# Antibody mutations against a PRD domain protein

The target is a PRD domain protein (TIGR03582 family) from Eubacteriales.

Target sequence: MKFLNTLLKNSELDPQIRDEIIQSYQEVKEKLKVSEISMDEDGEFMFSNHILALIKRVKTHSFVEDMEEEDFEQVSKEAFDTAESLVKDLFEKEHIPINKTEVFLVATHIEMAIQKQKEVKDYE

Starting antibody Fv, numbered sequentially along each chain: VH: EVQLVQSGAEVKKPGASVKVSCKASGYTFTKSIMHWVRQAPGQGLEWIGGIFVGADSLYYRRKFQGRVTMTADTSTSTVYMELSSLRSEDTAVYYCARSPSGRVRTWILFDYWGQGTLVTVSS VL: DVQVTQSPSSLSASVGDRVTITCRSSQSLRGSRGKNRVSWYLHKPGKAPQLLIYDVSNRASGVPDRFSGSGSGTDFTLTISSLQPEDFATYYCLQAYLYNATFGQGTKVEIK

A model of the two together, with the target as the first chain:
């Protein structure tokens, strides 16, 4: 439940919807734990905040404006594929297609973590 | 024409909170990131964090995590930055600054700036 | 956290001089395609900062061509080919990667 209380403290959501959001959030965090992606505390907070906001958008079917394919090149294929695997079930539960722009935005957090891991390995 | 207009100067006591506003016009508010940058007297520029308005996503520098809150009101095209538990070293000019709309490849880039808001923290 | 250091911290120059300012980071902030997100800003007291250069070497709209940027890896440079009276200011580099950004400490360019 790390960060969840802080991120939800001003929320005025219906209790059932709030519980569904919490469950989806925990599922994504569990998938992150079994991945090889390591985050520092700041990175994990930012990722967690983004995931919570994404879950709310998925449940309301109200996504960010589409971006161009050229923009997605800012992250590695590894980051994009990892982000997709972390969040695809959110979309499947709502019976909507995976939104590539939303996956890209998650992938920016994954790419930050990957670059941090490379930095640590280079100095070991 | 892009414009960022900030609220006026504030004087606060240590331990209080301050909330600075930044009203945006001349572009699609939800397609860009609004950042906050400060400059303490005699110091350089310091990035505090940002909010991707359309995604409702927050990006805080570690130093400010736990003390800063950024929010947006899309009905008024206004971003707010609240800094709590103020200390004398928080005395600074606070700027809002926009990342360009529609091109995420230059995401952390400040092409338009507000006029600045002086926050003074003194006993 | 990435450390970003500018050199020099200050300099004195005359109108017409060529000025070079260096920005160095403690680690490379390359994206997946080896691109650095480095921008340069001009700041005068009482004014908002002004974007000069983005993505290492691209001039922002309305910025005179006497300003140029270069560099790669951890080392980046802003060059003013012929200093003008309006160029006396403090210059900041920003090294950014996606959702993390660090300003250099600034370089004050003063009239000689």
């Amino acid at each position: 439940m790390k960060f969840l209380n802080t991120l939800l403290k001003n929320s005025e959501l219906d209790p059932q919807i709030r519980d569904e959001i919490i469950q989806s959030y925990q599922e994504v965090k569990e998938k992150l734990k079994v991945s090889e992606i390591s985050m520092d505390e700041d990175g994990e907070f930012m990722f967690s905040n983004h995931i919570l906001a994404l879950i709310k958008r998925v449940k309301t079917h109200s996504f960010v404006e589409d971006m161009e394919e050229e923009d997605f090149e800012q992250v590695s294929k590894e980051a994009f594929d990892t982000a997709e695997s972390l969040v695809k079930d959110l979309f499947e539960k709502e019976h909507i297609p995976i939104n590539k722009t939303e996956v890209f935005l998650v992938a920016t957090h994954i790419e930050m973590a990957i670059q941090k891991q490379k930095e640590v390995k280079d100095y070991e | 024409e892009v414009q960022l207009v900030q609220s006026g100067a504030e004087v606060k006591k240590p331990g209080a909170s301050v909330k600075v506003s930044c009203k945006a016009s001349g572009y699609t508010f939800t397609k860009s990131i609004m950042h906050w940058v400060r400059q303490a007297p005699g110091q350089g520029l310091e990035w505090i964090g940002g909010i991707f308005v359309g995604a409702d996503s927050l990006y805080y520098r570690r130093k400010f995590q736990g003390r800063v809150t950024m929010t947006a009101d899309t009905s008024t095209s206004t971003v707010y930055m609240e800094l709590s538990s103020l200390r004398s070293e928080d005395t600074a000019v606070y700027y809002c600054a926009r990342s360009p709309s529609g091109r995420v490849r230059t995401w952390i880039l400040f092409d338009y700036w507000g006029q600045g808001t002086l926050v003074t923290v003194s006993s | 956290d990435v450390q970003v250091t500018q050199s020099p911290s200050s300099l004195s120059a005359s109108v017409g001089d060529r000025v070079t300012i260096t920005c160095r980071s403690s680690q490379s902030l390359r994206g997946s395609r080896g691109k650095n997100r480095v921008s340069w800003y001009l700041h005068k007291p009482g004014k908002a900062p002004q974007l000069l250069i983005y993505d290492v070497s691209n001039r922002a709209s309305g910025v005179p061509d006497r300003f140029s940027g270069s560099g790669s890896g951890t080392d980046f440079t802003l060059t003013i080919s012929s200093l003008q009276p309006e160029d006396f200011a403090t210059y900041y580099c920003l090294q950014a990667y996606l959702y993390n950004a660090t300003f250099g400490q600034g370089t004050k360019v003063e009239i000689k």

All structures and outcomes here are computed, not measured by experiment.

## Light p.Arg30Gln + p.Gly34Ala

Does this mutant weaken or strengthen the antibody's grip?

Prediction: It strengthens it greatly and becomes the parent sequence. Unlike glycine, light Ala34 rests against target Gln74, and their backbones form a hydrogen bond. Light position 30 has no lasting contact either way, so alanine is the likelier contributor, though neither mutation is tested alone.

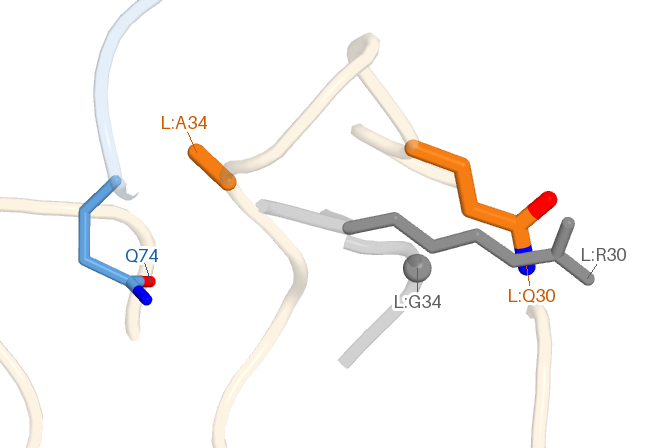
Light p.Arg30Gln + p.Gly34Ala with target Gln74; old side chains are gray, new ones orange and target residues blue. Dashes in these pictures mark polar contacts in a single prediction; the text follows the consensus of the predictions, so the two can differ.

## Heavy p.Tyr59Leu + p.Arg103Tyr

Do these mutations cost any binding?

Prediction: Yes, a great deal. Heavy Leu59 keeps tyrosine's contact with target Met46 but loses His109. Neutral heavy Tyr103 cannot replace arginine's salt bridges to target Glu70 and Asp71, and the antibody shifts.

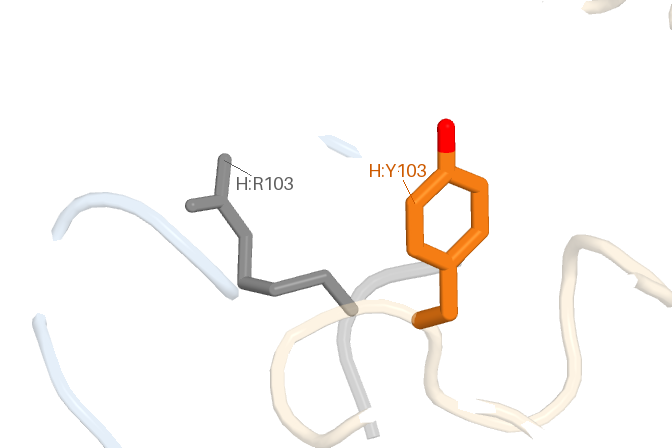
Heavy p.Arg103Tyr, with no target residue close enough to draw.

## Heavy p.Lys31Arg + light p.Ala34Gly

Does this pair raise, lower or preserve binding?

Prediction: It lowers it sharply. Heavy Arg31 retains lysine's salt bridge to target Glu65, but light Gly34 releases target Gln74, and heavy Arg103 loses target Asp71. This again suggests that the alanine matters.

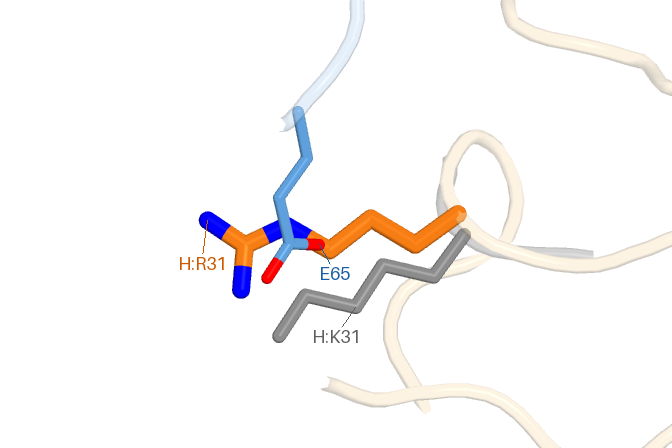
Heavy p.Lys31Arg beside target Glu65.

## Heavy p.Arg105Tyr + light p.Arg33Tyr

What's the binding outcome of these two tyrosines?

Prediction: A large reduction. Heavy position 105, previously just brushing the target, now meets its Leu105 and Thr108. Light Tyr33 trades target Glu73 for Val75, Ser76 and Glu111. However, heavy Arg103 loses its salt bridges, which may outweigh the added packing.

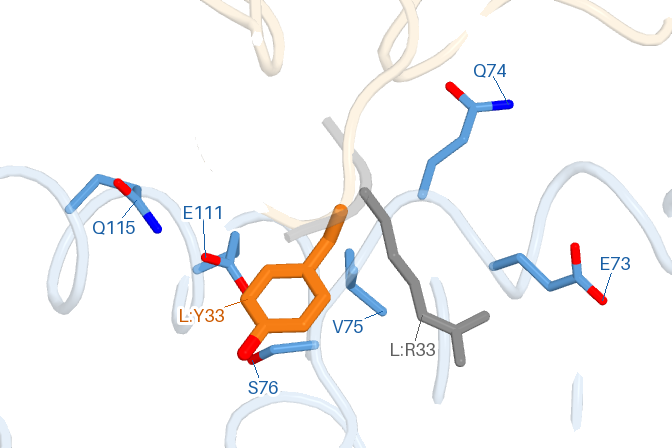
Light p.Arg33Tyr near target Glu73 through Ser76 and Glu111.

## Heavy p.Trp107Ser + light p.Gln27Val

How should this mutant bind relative to the parent sequence?

Prediction: Likely much more weakly. Heavy Trp107 lies against target Phe104, Leu105 and Thr108, a largely hydrophobic patch that small, polar serine fails to cover. Light Val27 loses only a glancing contact with target Glu119, so the missing ring probably matters more.

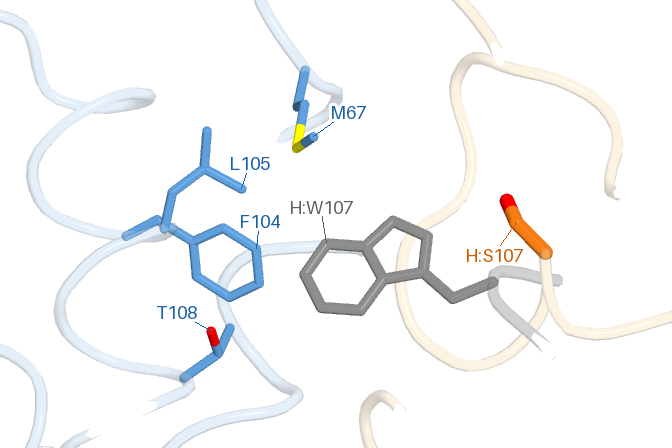
Heavy p.Trp107Ser with target Met67, Phe104, Leu105 and Thr108.

## Heavy p.Arg105Phe + light p.Leu98Ile

Does this pair loosen or tighten the grip?

Prediction: It loosens it. Heavy Phe105 finds no stable partner, while light Ile98 keeps target Met112 but exchanges Thr108 and Glu111 for Gln115. The antibody moves, and heavy Arg103 again loses its salt bridges.

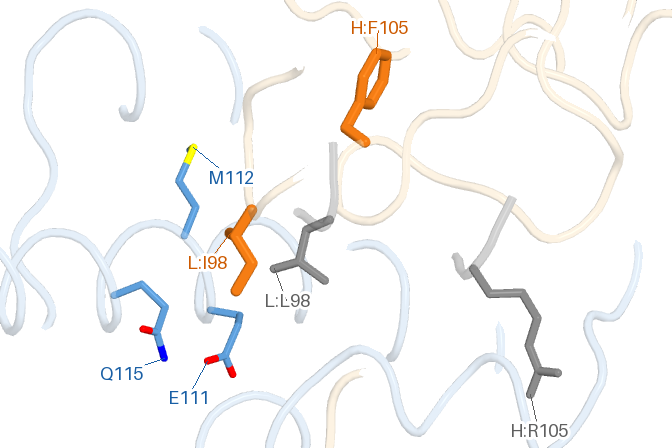
Heavy p.Arg105Phe + light p.Leu98Ile with target Glu111, Met112 and Gln115.

## Heavy p.Tyr59Ser + light p.Leu98Asn

Is there a binding cost to this mutant?

Prediction: Yes, a large one. Heavy Ser59 no longer reaches target His109. Light Asn98 leaves target Thr108, Glu111 and Met112 and hydrogen-bonds to Asp40 as the antibody repositions. These polar side chains appear to replace the original packing poorly.

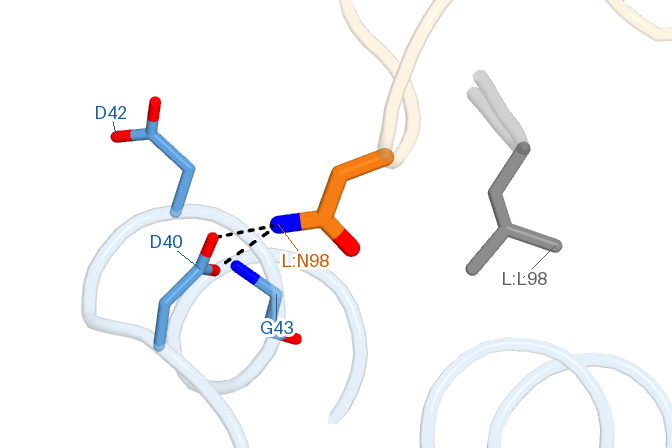
Light p.Leu98Asn near target Asp40, Asp42 and Gly43.

## Heavy p.Tyr59Ala + light p.Asn100Val

Does binding rise, fall or hold with these mutations?

Prediction: It falls steeply. Heavy Ala59 loses target His109 and only grazes Met46, while light Val100 loosens asparagine's contact with target Met112. Every smaller replacement for heavy Tyr59 loses that histidine, suggesting that the ring's reach matters.

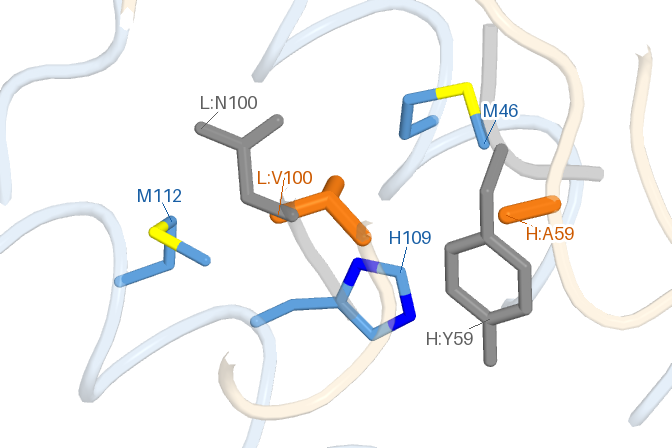
Heavy p.Tyr59Ala + light p.Asn100Val with target Met46, His109 and Met112.

## Heavy p.Phe52Leu + p.Leu58Gly

What happens to binding in this mutant?

Prediction: A large reduction. Heavy position 52 switches from target Met67 to Leu105. Heavy Gly58 gives up most of leucine's contact with target Asn49, which also loses its hydrogen bond to the heavy Asp56 backbone. Glycine may leave this loop too flexible.

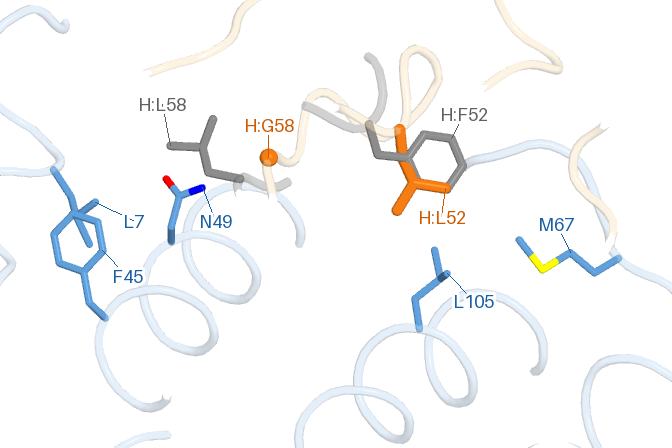
Heavy p.Phe52Leu + p.Leu58Gly with target Phe45, Asn49, Met67 and Leu105.

## Heavy p.Phe52Val + light p.Asn100Val

What binding is expected compared with the parent sequence?

Prediction: Likely much impaired. Heavy Val52 loses phenylalanine's contact with target Met67 and gains no substitute, whereas light Val100 still meets target Met112. Lost aromatic bulk or lost asparagine polarity could be responsible.

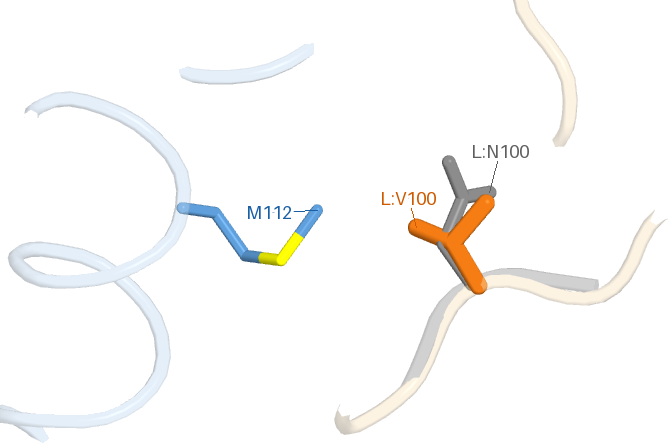
Light p.Asn100Val beside target Met112.

## Heavy p.Ala55Leu + p.Ser57Asp

Do these mutations weaken or strengthen the hold on the target?

Prediction: They weaken it greatly. Heavy Leu55 replaces a backbone hydrogen bond to target Arg57 with packing against Arg57 and Val64. Heavy Asp57 keeps serine's bond to target His50 and adds a salt bridge to target Arg57. Contacts lost by heavy Phe52, Asp56 and Tyr59 may outweigh these gains.

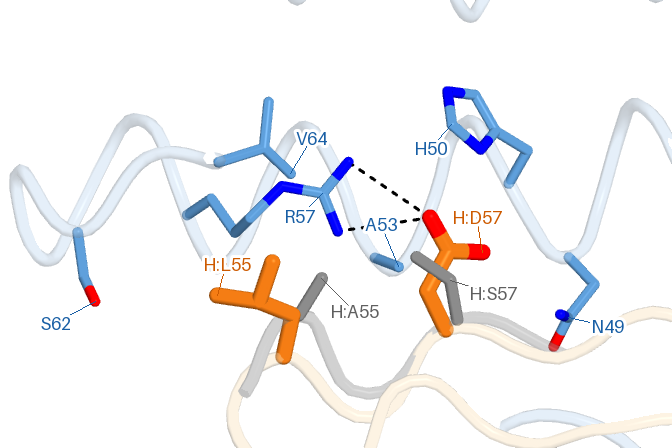
Heavy p.Ala55Leu + p.Ser57Asp with target His50, Ala53, Arg57 and Val64.

## Heavy p.Leu109Ala + light p.Tyr99Trp

Does this pair cost anything in binding?

Prediction: No, it gains binding and becomes the parent sequence. Light Trp99 keeps tyrosine's contacts with target Met46 and Met112 and hydrogen-bonds to Thr108 instead of His109. Its broader ring plausibly suits the flexible methionines. Heavy position 109 has no lasting contact before or after, but could contribute indirectly.

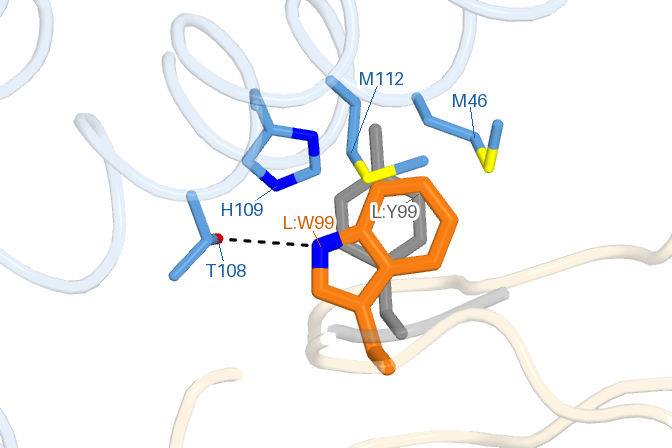
Light p.Tyr99Trp with target Met46, Thr108, His109 and Met112.

## Heavy p.Leu58Pro + light p.Trp99Ala

Does this mutant raise, lower or preserve binding?

Prediction: It lowers it sharply. Light Ala99 forfeits tryptophan's methionine packing and hydrogen bond. Heavy Pro58 loses target Phe45 and Asn49, and its neighbours also shed contacts, perhaps because proline distorts the backbone.

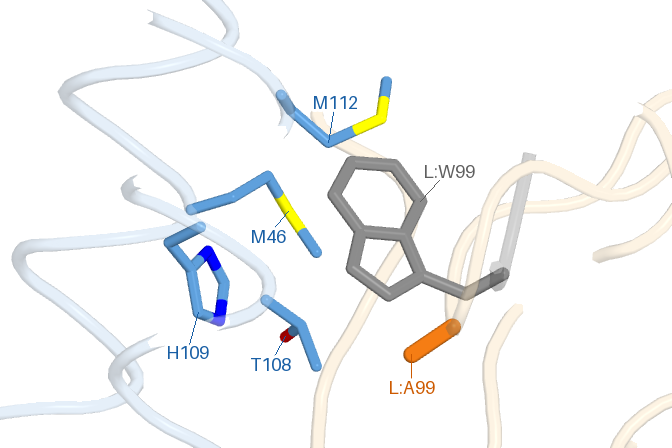
Light p.Trp99Ala with target Met46, Thr108, His109 and Met112.

## Heavy p.Gly102Phe + light p.Arg33Trp

What's the binding outcome of adding these rings?

Prediction: A reduction. Where glycine made only faint contacts, heavy Phe102 covers target Met67, Phe104, Leu105 and Thr108. Light Trp33 moves from target Glu73, Val75 and Ser76 to Gln74, Thr108 and Glu111. The antibody shifts and loses packing elsewhere, suggesting that the bulk disturbs the fit.

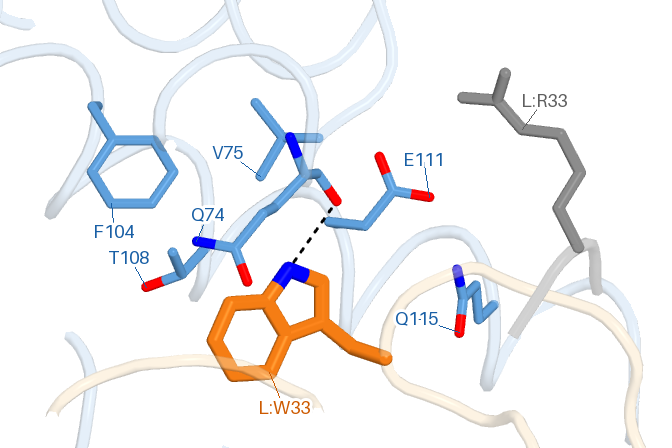
Light p.Arg33Trp near target Gln74, Thr108 and Glu111.

## Heavy p.Leu58Ser + light p.Ser32Phe

How is this mutant expected to compare with the parent sequence?

Prediction: Binding is likely impaired. Light Phe32 settles against target Val75 and Ser76, where serine hardly engaged the target. But heavy Ser58 gives up leucine's packing with target Phe45 and Asn49, possibly the more valuable interaction.

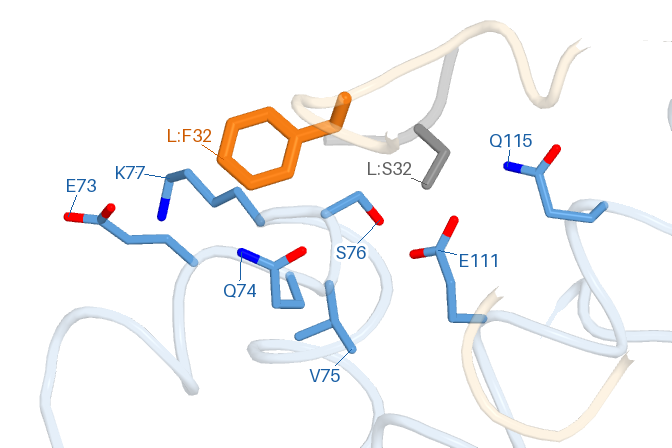
Light p.Ser32Phe near target Glu73 through Lys77.

## Heavy p.Gly102Lys + p.Arg105Tyr

Does this pair weaken or strengthen the grip?

Prediction: It weakens it greatly. Both positions go from marginal contact to none that persists. Heavy Trp107 loses target Met67 while heavy Phe52 regains it; such small changes do not explain so large a drop.

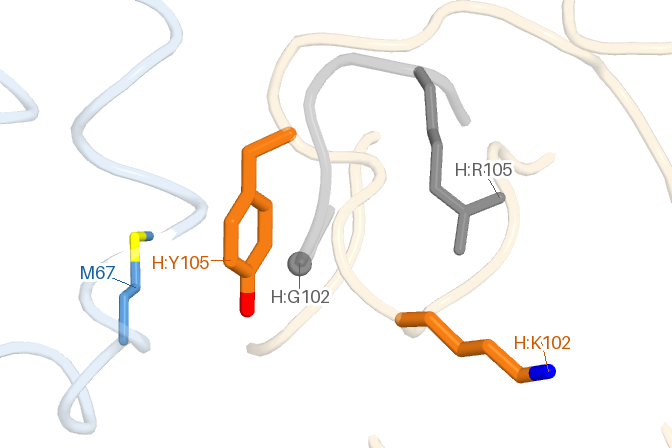
Heavy p.Gly102Lys + p.Arg105Tyr with target Met67.

## What does this target want from a binder?

The best design carries light p.Arg30Gln + p.Gly34Ala + p.Tyr99Trp and heavy p.Leu109Ala. It is predicted to bind far better than the start, with a confidently modelled interface.

Final sequence: VH: EVQLVQSGAEVKKPGASVKVSCKASGYTFTKSIMHWVRQAPGQGLEWIGGIFVGADSLYYRRKFQGRVTMTADTSTSTVYMELSSLRSEDTAVYYCARSPSGRVRTWIAFDYWGQGTLVTVSS VL: DVQVTQSPSSLSASVGDRVTITCRSSQSLQGSRAKNRVSWYLHKPGKAPQLLIYDVSNRASGVPDRFSGSGSGTDFTLTISSLQPEDFATYYCLQAYLWNATFGQGTKVEIK

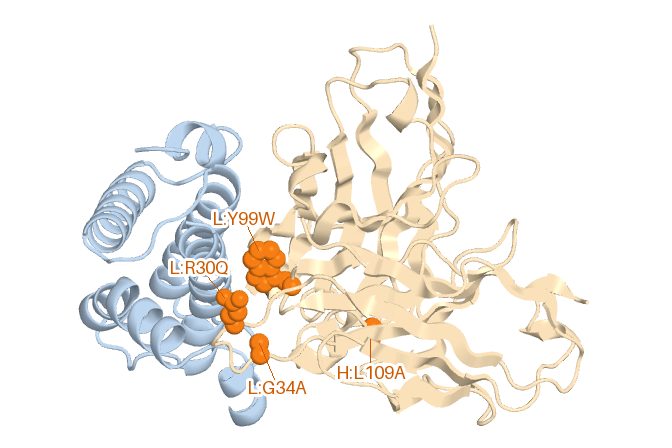
The final complex, with the target pale blue, the antibody pale orange and mutated side chains as orange spheres.

Because the mutations come in pairs, individual preferences are inferred. The predictions favor large aromatics on the target's helices: heavy Trp107 against target Phe104 and Leu105, heavy Tyr59 against target His109, heavy Phe52 near target Leu105, and light Trp99 against target Met46 and Met112. Leucines at heavy 58 and light 98 extend this packing.

They also favor a positive heavy Arg103 facing target Glu70 and Asp71, and alanine over glycine at light 34, whose backbone bonds to that of target Gln74.

They argue against shrinking the packing residues or adding bulk at heavy 102, and against aromatics at heavy 105 or light 33. New contacts do not reliably pay for established ones they displace.